# Mutating a nanobody against an LpdD-like chaperone-like domain

The target was an LpdD-like chaperone-like domain-containing protein from the Terrabacteria group. Every structure and effect described here was computed, and none was measured.

Target sequence: MKHLSYEAGEGIYRVEADVLVLGRDISAAICGGDTPHIGAVALASPRMSLADKEKTSASASVICVTGHKEDELARAAALKLAARFSCQTTVVAGIHIDDATEDDIRVLWKNYEAVMAKILEDLGAHL

Starting nanobody: QVQLQESGGGLVQPGGSLRLSCAASGTTSGLYFMGWYRQAPGKERELVASISFSDDANYAESVEGRFTISRDNVKNTLYLQMNSLKPEDTAMYYCRDFFRDSWGQGTQVTVSS

Computed backbone of the complex, before any changes:
């Protein structure tokens, strides 16, 4: 079982992902901010796009921990990876900064996108 | 704290179109990760569409190919273009900012003959 690690940013703005390759499938944990945790988990399955039958899309189910708000973050990541790599994908997400300012949100989001870009660029070579 | 206000809902016939708008105020950094949800009477609220900072869009299967989410960061406004509307699209539609965990008050869409 291959284990890959990706990161962007520093300190409370650090976002990191650990990805396990499970045969043809992937499981990722994405965390960041000042307190790593489990906020939500998503499971996505690839499917043919309904808008363009020559493209791969995905469908997902999400469980969000009571009081947490990472549900859509986990869902969006799982959908993107499942569609891109045509595989079953799980994502556990936990990203939070207490009392975040507008600038904190901007930086954290930018680092999240950088981590996702690294996964999308690199992971295919390991499948 | 960002404030979100939806508009553009209304009564429309099956096969018709509507464009929903969600105007955001109270932000200096813009809109990053936004979505549209809907809730029909007696049902759970469901995600309809989402859009990332990089303009990647995701859609529920029930609306894929018919709805288009978009964003205008000059106007700080999120849009949902709804085409080929069906009675099952009847719901209250809500705008959400995911990172700020902010919701609008909703706009009603009713599709009936």
């Amino acid at each position: 079982m291959k284990h890959l690690s990706y990161e962007a940013g520093e300190g409370i703005y650090r976002v990191e992902a650990d990805v396990l390759v499970l045969g043809r499938d992937i499981s990722a944990a994405i965390c960041g901010g000042d307190t790593p945790h489990i906020g939500a988990v998503a499971l996505a399955s690839p499917r043919m796009s309904l808008a363009d039958k020559e493209k791969t899309s995905a469908s997902a189910s999400v469980i969000c921990v009571t009081g947490h708000k990472e549900d859509e973050l986990a869902r969006a990541a799982a959908l993107k990876l499942a569609a891109r790599f045509s595989c079953q994908t799980t994502v556990v997400a936990g990203i939070h900064i207490d009392d975040a300012t507008e600038d904190d949100i901007r930086v954290l989001w930018k680092n999240y996108e950088a981590v996702m870009a690294k996964i999308l660029e690199d992971l295919g070579a390991h499948l | 704290q960002v404030q979100l206000q939806e508009s553009g809902g209304g009564l429309v016939q099956p096969g018709g179109s509507l464009r929903l708008s969600c105007a955001a105020s109270g932000t200096t950094s813009g809109l990053y990760f936004m979505g549209w949800y809907r809730q029909a009477p007696g049902k759970e609220r469901e995600l309809v569409a989402s859009i990332s900072f990089s303009d990647d869009a995701n859609y529920a299967e029930s609306v894929e190919g018919r709805f288009t989410i978009s964003r205008d960061n000059v106007k700080n406004t999120l849009y949902l273009q709804m085409n080929s509307l069906k009675p099952e699209d009847t719901a209250m539609y809500y705008c959400r900012d995911f990172f700020r965990d902010s919701w609008g008050q909703g706009t009603q869409v009713t599709v009936s003959s």

Numbering runs sequentially along each chain, without an antibody scheme. In the starting model, binder residues Y32, F33, F53 and F99 gathered around the target's W109, with some also reaching L73 or I105. Salt bridges joined binder D56, R96 and R100 to target K80, D71 and E102, respectively. The framework contributed too, with E61 and E64 pairing with target R47. Each mutant was built on the best design so far, called the baseline.

## 1. S52T

Binder S52, in CDR2, only grazed target W109 and E113. As far as predicted binding went, S52T was neutral, and it was not kept. Threonine made no lasting contact, so its extra methyl group apparently added nothing here.

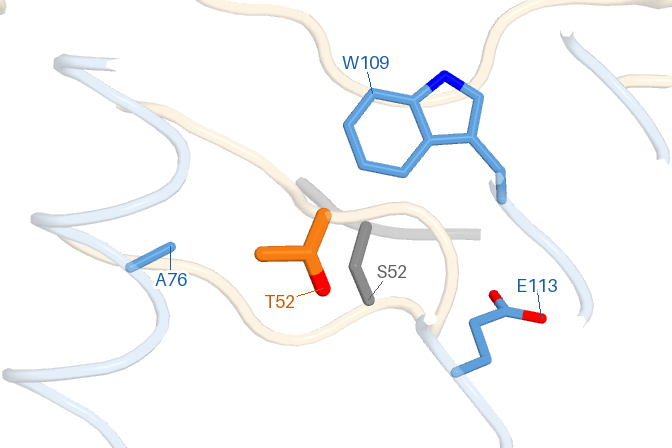
S52T near target A76, W109 and E113, with the old side chain gray, the new one orange and target residues blue. Dashes in these pictures mark polar contacts in a single prediction; a bond that most other predictions lack is treated as absent in the text.

## 2. Y32V

In CDR1, Y32 lay against target I105, R106 and W109. Y32V likely made the binder neither tighter nor looser, and the baseline stood. Valine reached only W109, suggesting that the ring's other contacts were dispensable in this design.

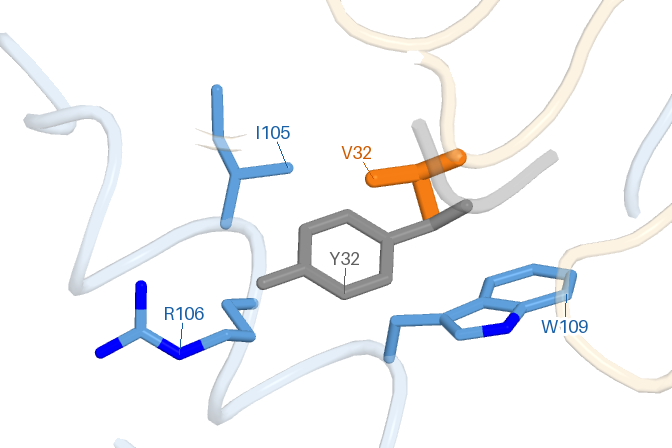
Y32V beside target I105, R106 and W109.

## 3. D56T and F98Y

D56 in CDR2 formed a salt bridge with target K80, while F98 in CDR3 rested on target E72. The double mutant was predicted to be a weaker binder and was dropped. It could not be placed reliably on the target. Removing the charge or adding the hydroxyl could have been responsible, but neither was tested alone.

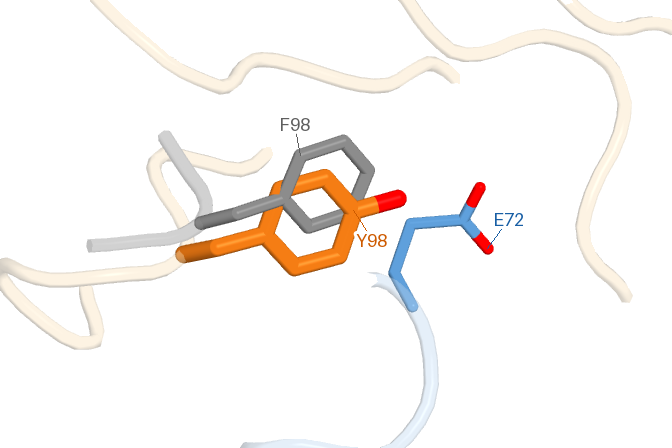
F98Y next to target E72.

## 4. F99L

F99, in CDR3, touched target L73, I105 and W109. Bearing F99L, the binder was predicted to bind more strongly, and this became the baseline. Leucine gave up L73 but kept I105 and W109. A smaller, branched hydrophobic side chain probably fitted this space better than a rigid ring.

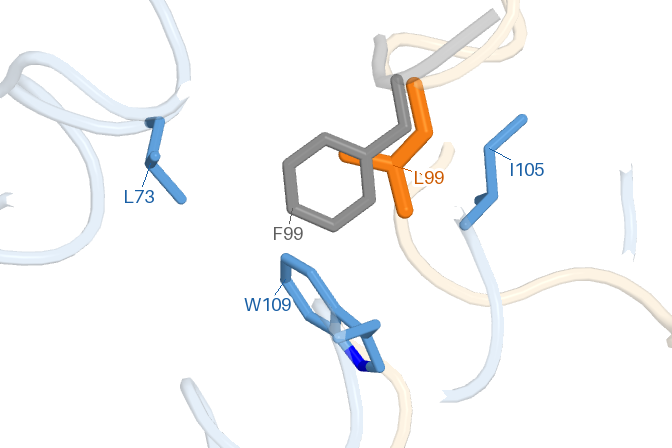
F99L among target L73, I105 and W109.

## 5. F53D

In the baseline, CDR2 residue F53 leaned against target W109 and E113. F53D was predicted to strengthen binding greatly and was carried forward. Aspartate stayed against W109 and hydrogen-bonded to it, despite the nearby negative charge of E113. Binder Y37 also gained contact with target E72, and L47 with E72 and R75. A short acceptor for the tryptophan's ring NH may have let the whole binder settle better.

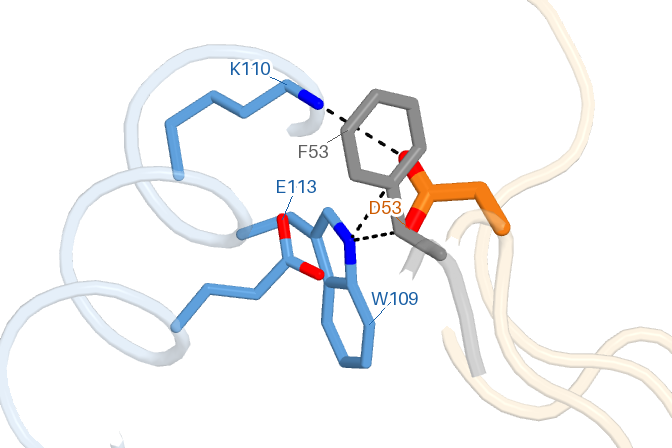
F53D with target W109, K110 and E113.

## 6. N58D

N58, in CDR2, rested against target L79. The model suggested that N58D left affinity much lower, so it was discarded. The L79 contact survived, but binder T28 lost its backbone hydrogen bond to target E102, Y37 left E72, and S52 left W109. Since the shape hardly changed, a charge beside this hydrophobic spot may have disturbed the fit.

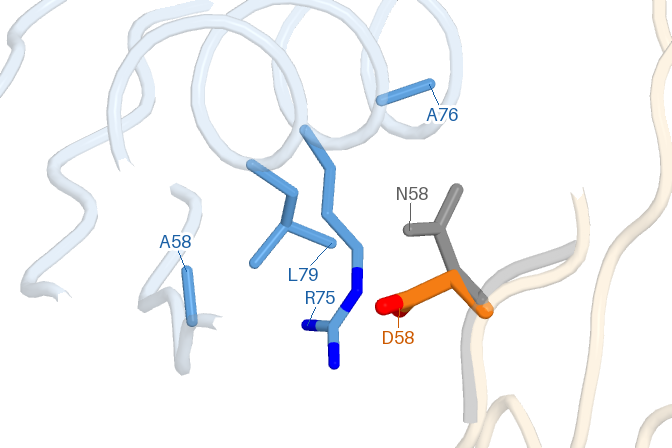
N58D near target A58, R75, A76 and L79.

## 7. L99S

Binder L99 contacted target I105 and W109, and its backbone hydrogen-bonded to K69. For predicted binding, L99S was highly detrimental, and leucine stayed. No dependable pose emerged. Serine was presumably too small and polar to cover the hydrophobic patch.

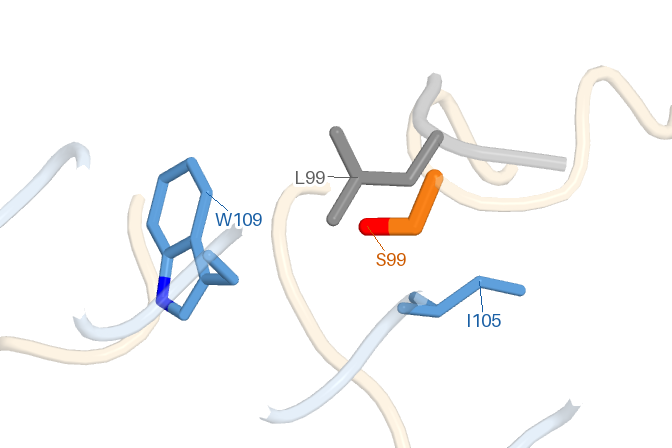
L99S, overlaid on the earlier design's pose, with target I105 and W109.

## 8. S52T

With F99L and F53D in place, binder S52 now sat against target W109. S52T likely made the binder tighter, and it joined the baseline. Threonine kept that contact, perhaps adding a little nonpolar surface. The same mutation had been neutral in mutant 1, so its value seemed to depend on the surrounding residues.

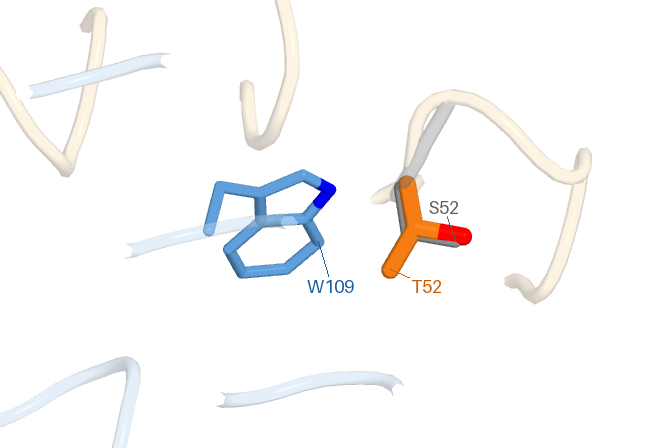
S52T beside target W109.

## 9. L99F

L99 still lay against target I105 and W109, with its backbone bonded to K69. Restoring phenylalanine gave a much weaker predicted binder, which was set aside. The ring touched I105 and L108 but missed W109, and the K69 bond disappeared, as did the hydrogen bond from binder E61 to target S59. As in mutant 4, the ring appeared to fit less well than leucine.

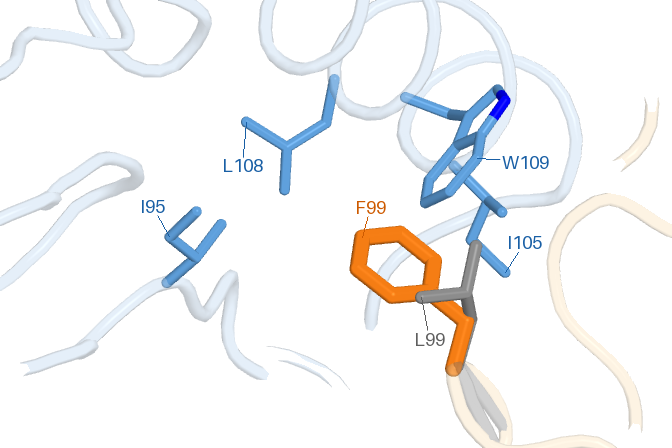
L99F among target I95, I105, L108 and W109.

## 10. T52Q

Binder T52 rested on target W109. Bearing T52Q, the binder was expected to bind with about unchanged strength, and threonine was retained. Glutamine also reached W109, suggesting that this position tolerated more than one shape.

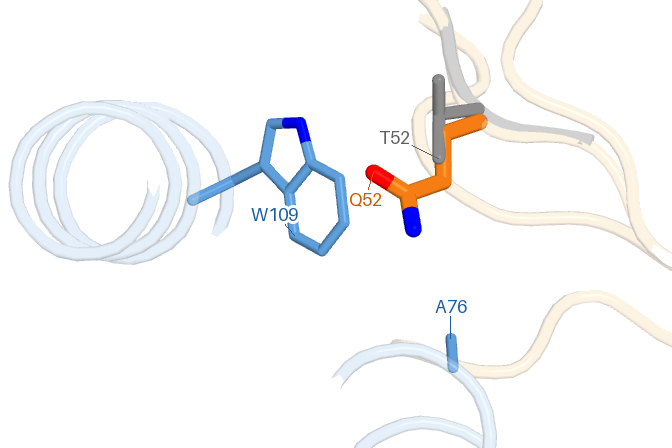
T52Q near target A76 and W109.

## 11. T27K and D55G

T27 in CDR1 hydrogen-bonded to target E102, whereas D55 in CDR2 had no persistent target contact. Together the mutations were predicted to strengthen binding, and both entered the baseline. K27 only brushed E102, and G55 stayed clear of the target. Binder T28 lost its backbone bond to E102, D56 its close packing with K80, and R100 its contact with I105. These contacts did not explain the gain. Reduced negative charge or a freer CDR2 turn might have helped, but neither mutation could be credited alone.

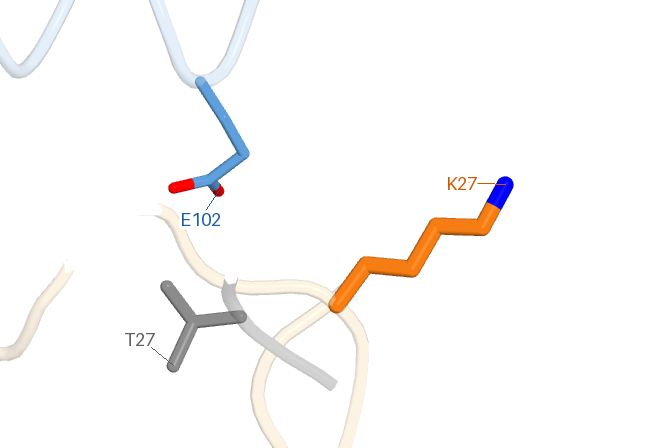
T27K next to target E102.

## 12. D53R

Binder D53 hydrogen-bonded to target W109 and lay near the similarly charged E113. The model suggested that D53R left affinity far lower, and it was rejected. The mutant had no trustworthy pose. Arginine could in principle pair with E113, but it is long and cannot accept the hydrogen bond from W109, which probably mattered more.

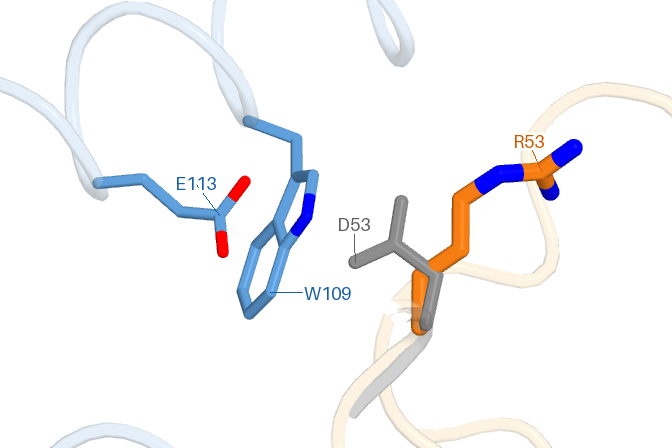
D53R, overlaid on the earlier design's pose, with target W109 and E113.

## 13. D53F

The baseline's D53 remained bonded to target W109, close to E113. For predicted binding, returning to phenylalanine was detrimental, so aspartate stayed. The ring only skimmed W109. Binder E64 gained a hydrogen bond to the backbone of target L50, and R100 regained I105, but L47 lost E72, E64 lost S57, and the R96 salt bridge to D71 broke. Losing the bond to W109 may have shifted the binder.

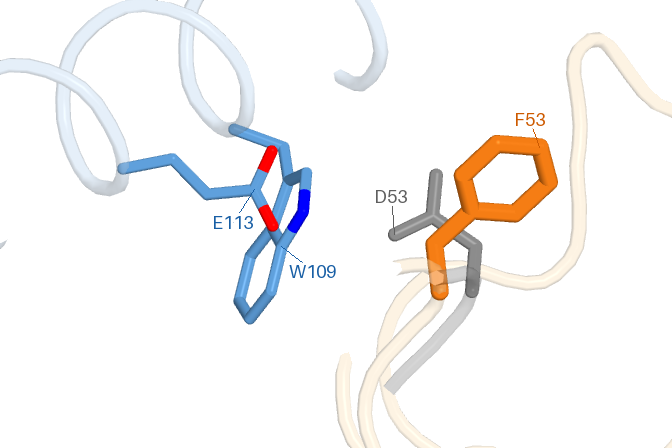
D53F beside target W109 and E113.

## 14. S29K and D53W

S29 in CDR1 held target E102 through side-chain and backbone hydrogen bonds, while D53 bonded to W109. The pair likely made the binder looser and was not adopted. K29 kept a backbone bond to E102, touched R106 and formed a salt bridge with D103, but W53 found no stable contact. The result fitted the other replacements of D53, although a cost from S29K could not be excluded.

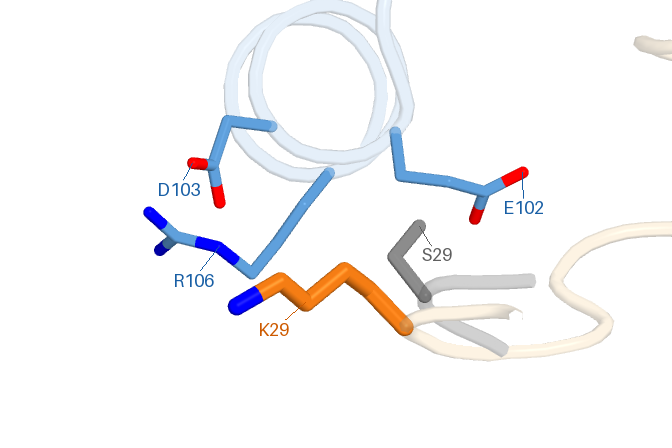
S29K with target E102, D103 and R106.

## 15. L99Y

Binder L99 bridged target I105 and W109 and made its backbone bond to K69. The L99Y variant was computed to be a far weaker binder, and the baseline stood. Tyrosine retained only I105, and binder E61 lost contact with target L50. Like phenylalanine, it seemed too bulky to sit as leucine did.

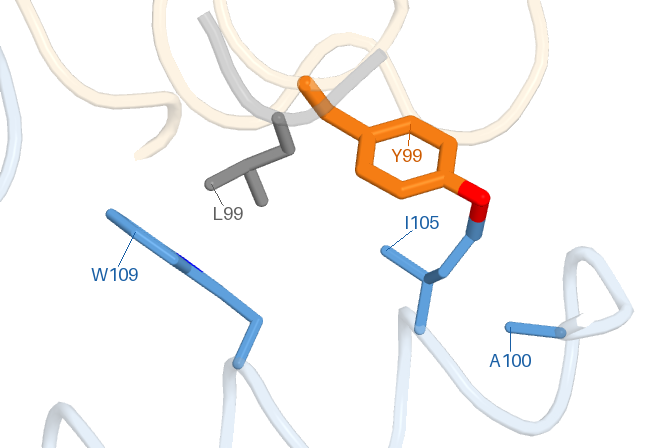
L99Y near target A100, I105 and W109.

## 16. L99H

The same leucine, lying on target I105 and W109 and bonded to K69, was changed to histidine. Bearing L99H, the binder was predicted to bind much less strongly, so leucine remained. The model found no convincing placement. A polar, rigid ring probably matched neither the chemistry nor the shape of this site.

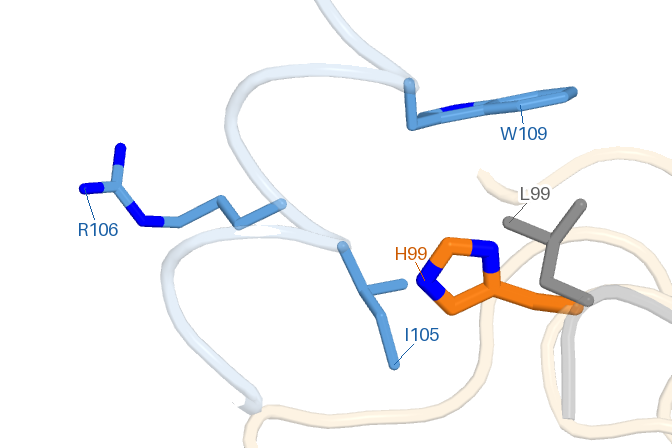
L99H, overlaid on the earlier design's pose, with target I105, R106 and W109.

## The final design

The best design was mutant 11, carrying T27K, S52T, F53D, D55G and F99L. It was predicted to bind far better than the starting nanobody, and its interface was modelled with confidence.

Final sequence: QVQLQESGGGLVQPGGSLRLSCAASGKTSGLYFMGWYRQAPGKERELVASITDSGDANYAESVEGRFTISRDNVKNTLYLQMNSLKPEDTAMYYCRDFLRDSWGQGTQVTVSS

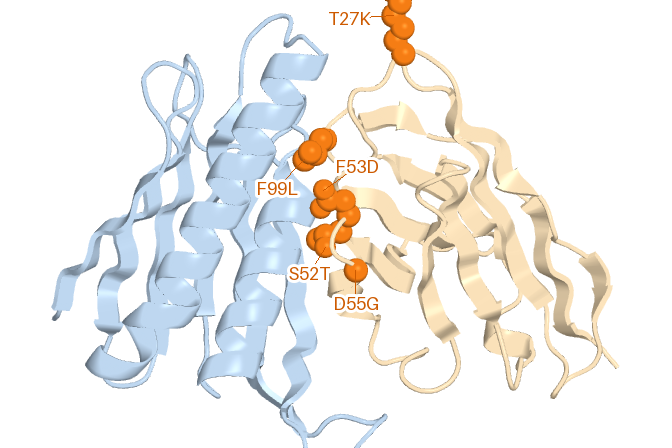
The final complex, with the target pale blue, the binder pale orange and side chains that differ from the start as orange spheres.

## What the target wants

The predictions favored a close fit around the target's helical I105 and W109. Binder position 99 did best with leucine, while serine, histidine, phenylalanine and tyrosine all fared much worse. Position 53 did best with aspartate, a short acceptor for W109, even with E113 nearby. Position 52 accepted threonine or glutamine once it lay against W109, and position 58 preferred neutral asparagine to aspartate beside L79.

Around this core, the final model placed binder F33 against target L73, A76 and W109, and Y37, L47 and F98 against E72. Binder S29 and R100 held E102, R96 paired with D71, D56 with K80, and E61 and E64 with R47. None of these binder residues was mutated alone, so their individual importance remained uncertain.

The predictions argued against rings or small polar residues at 99, bulky or positive residues at 53, and a negative charge at 58.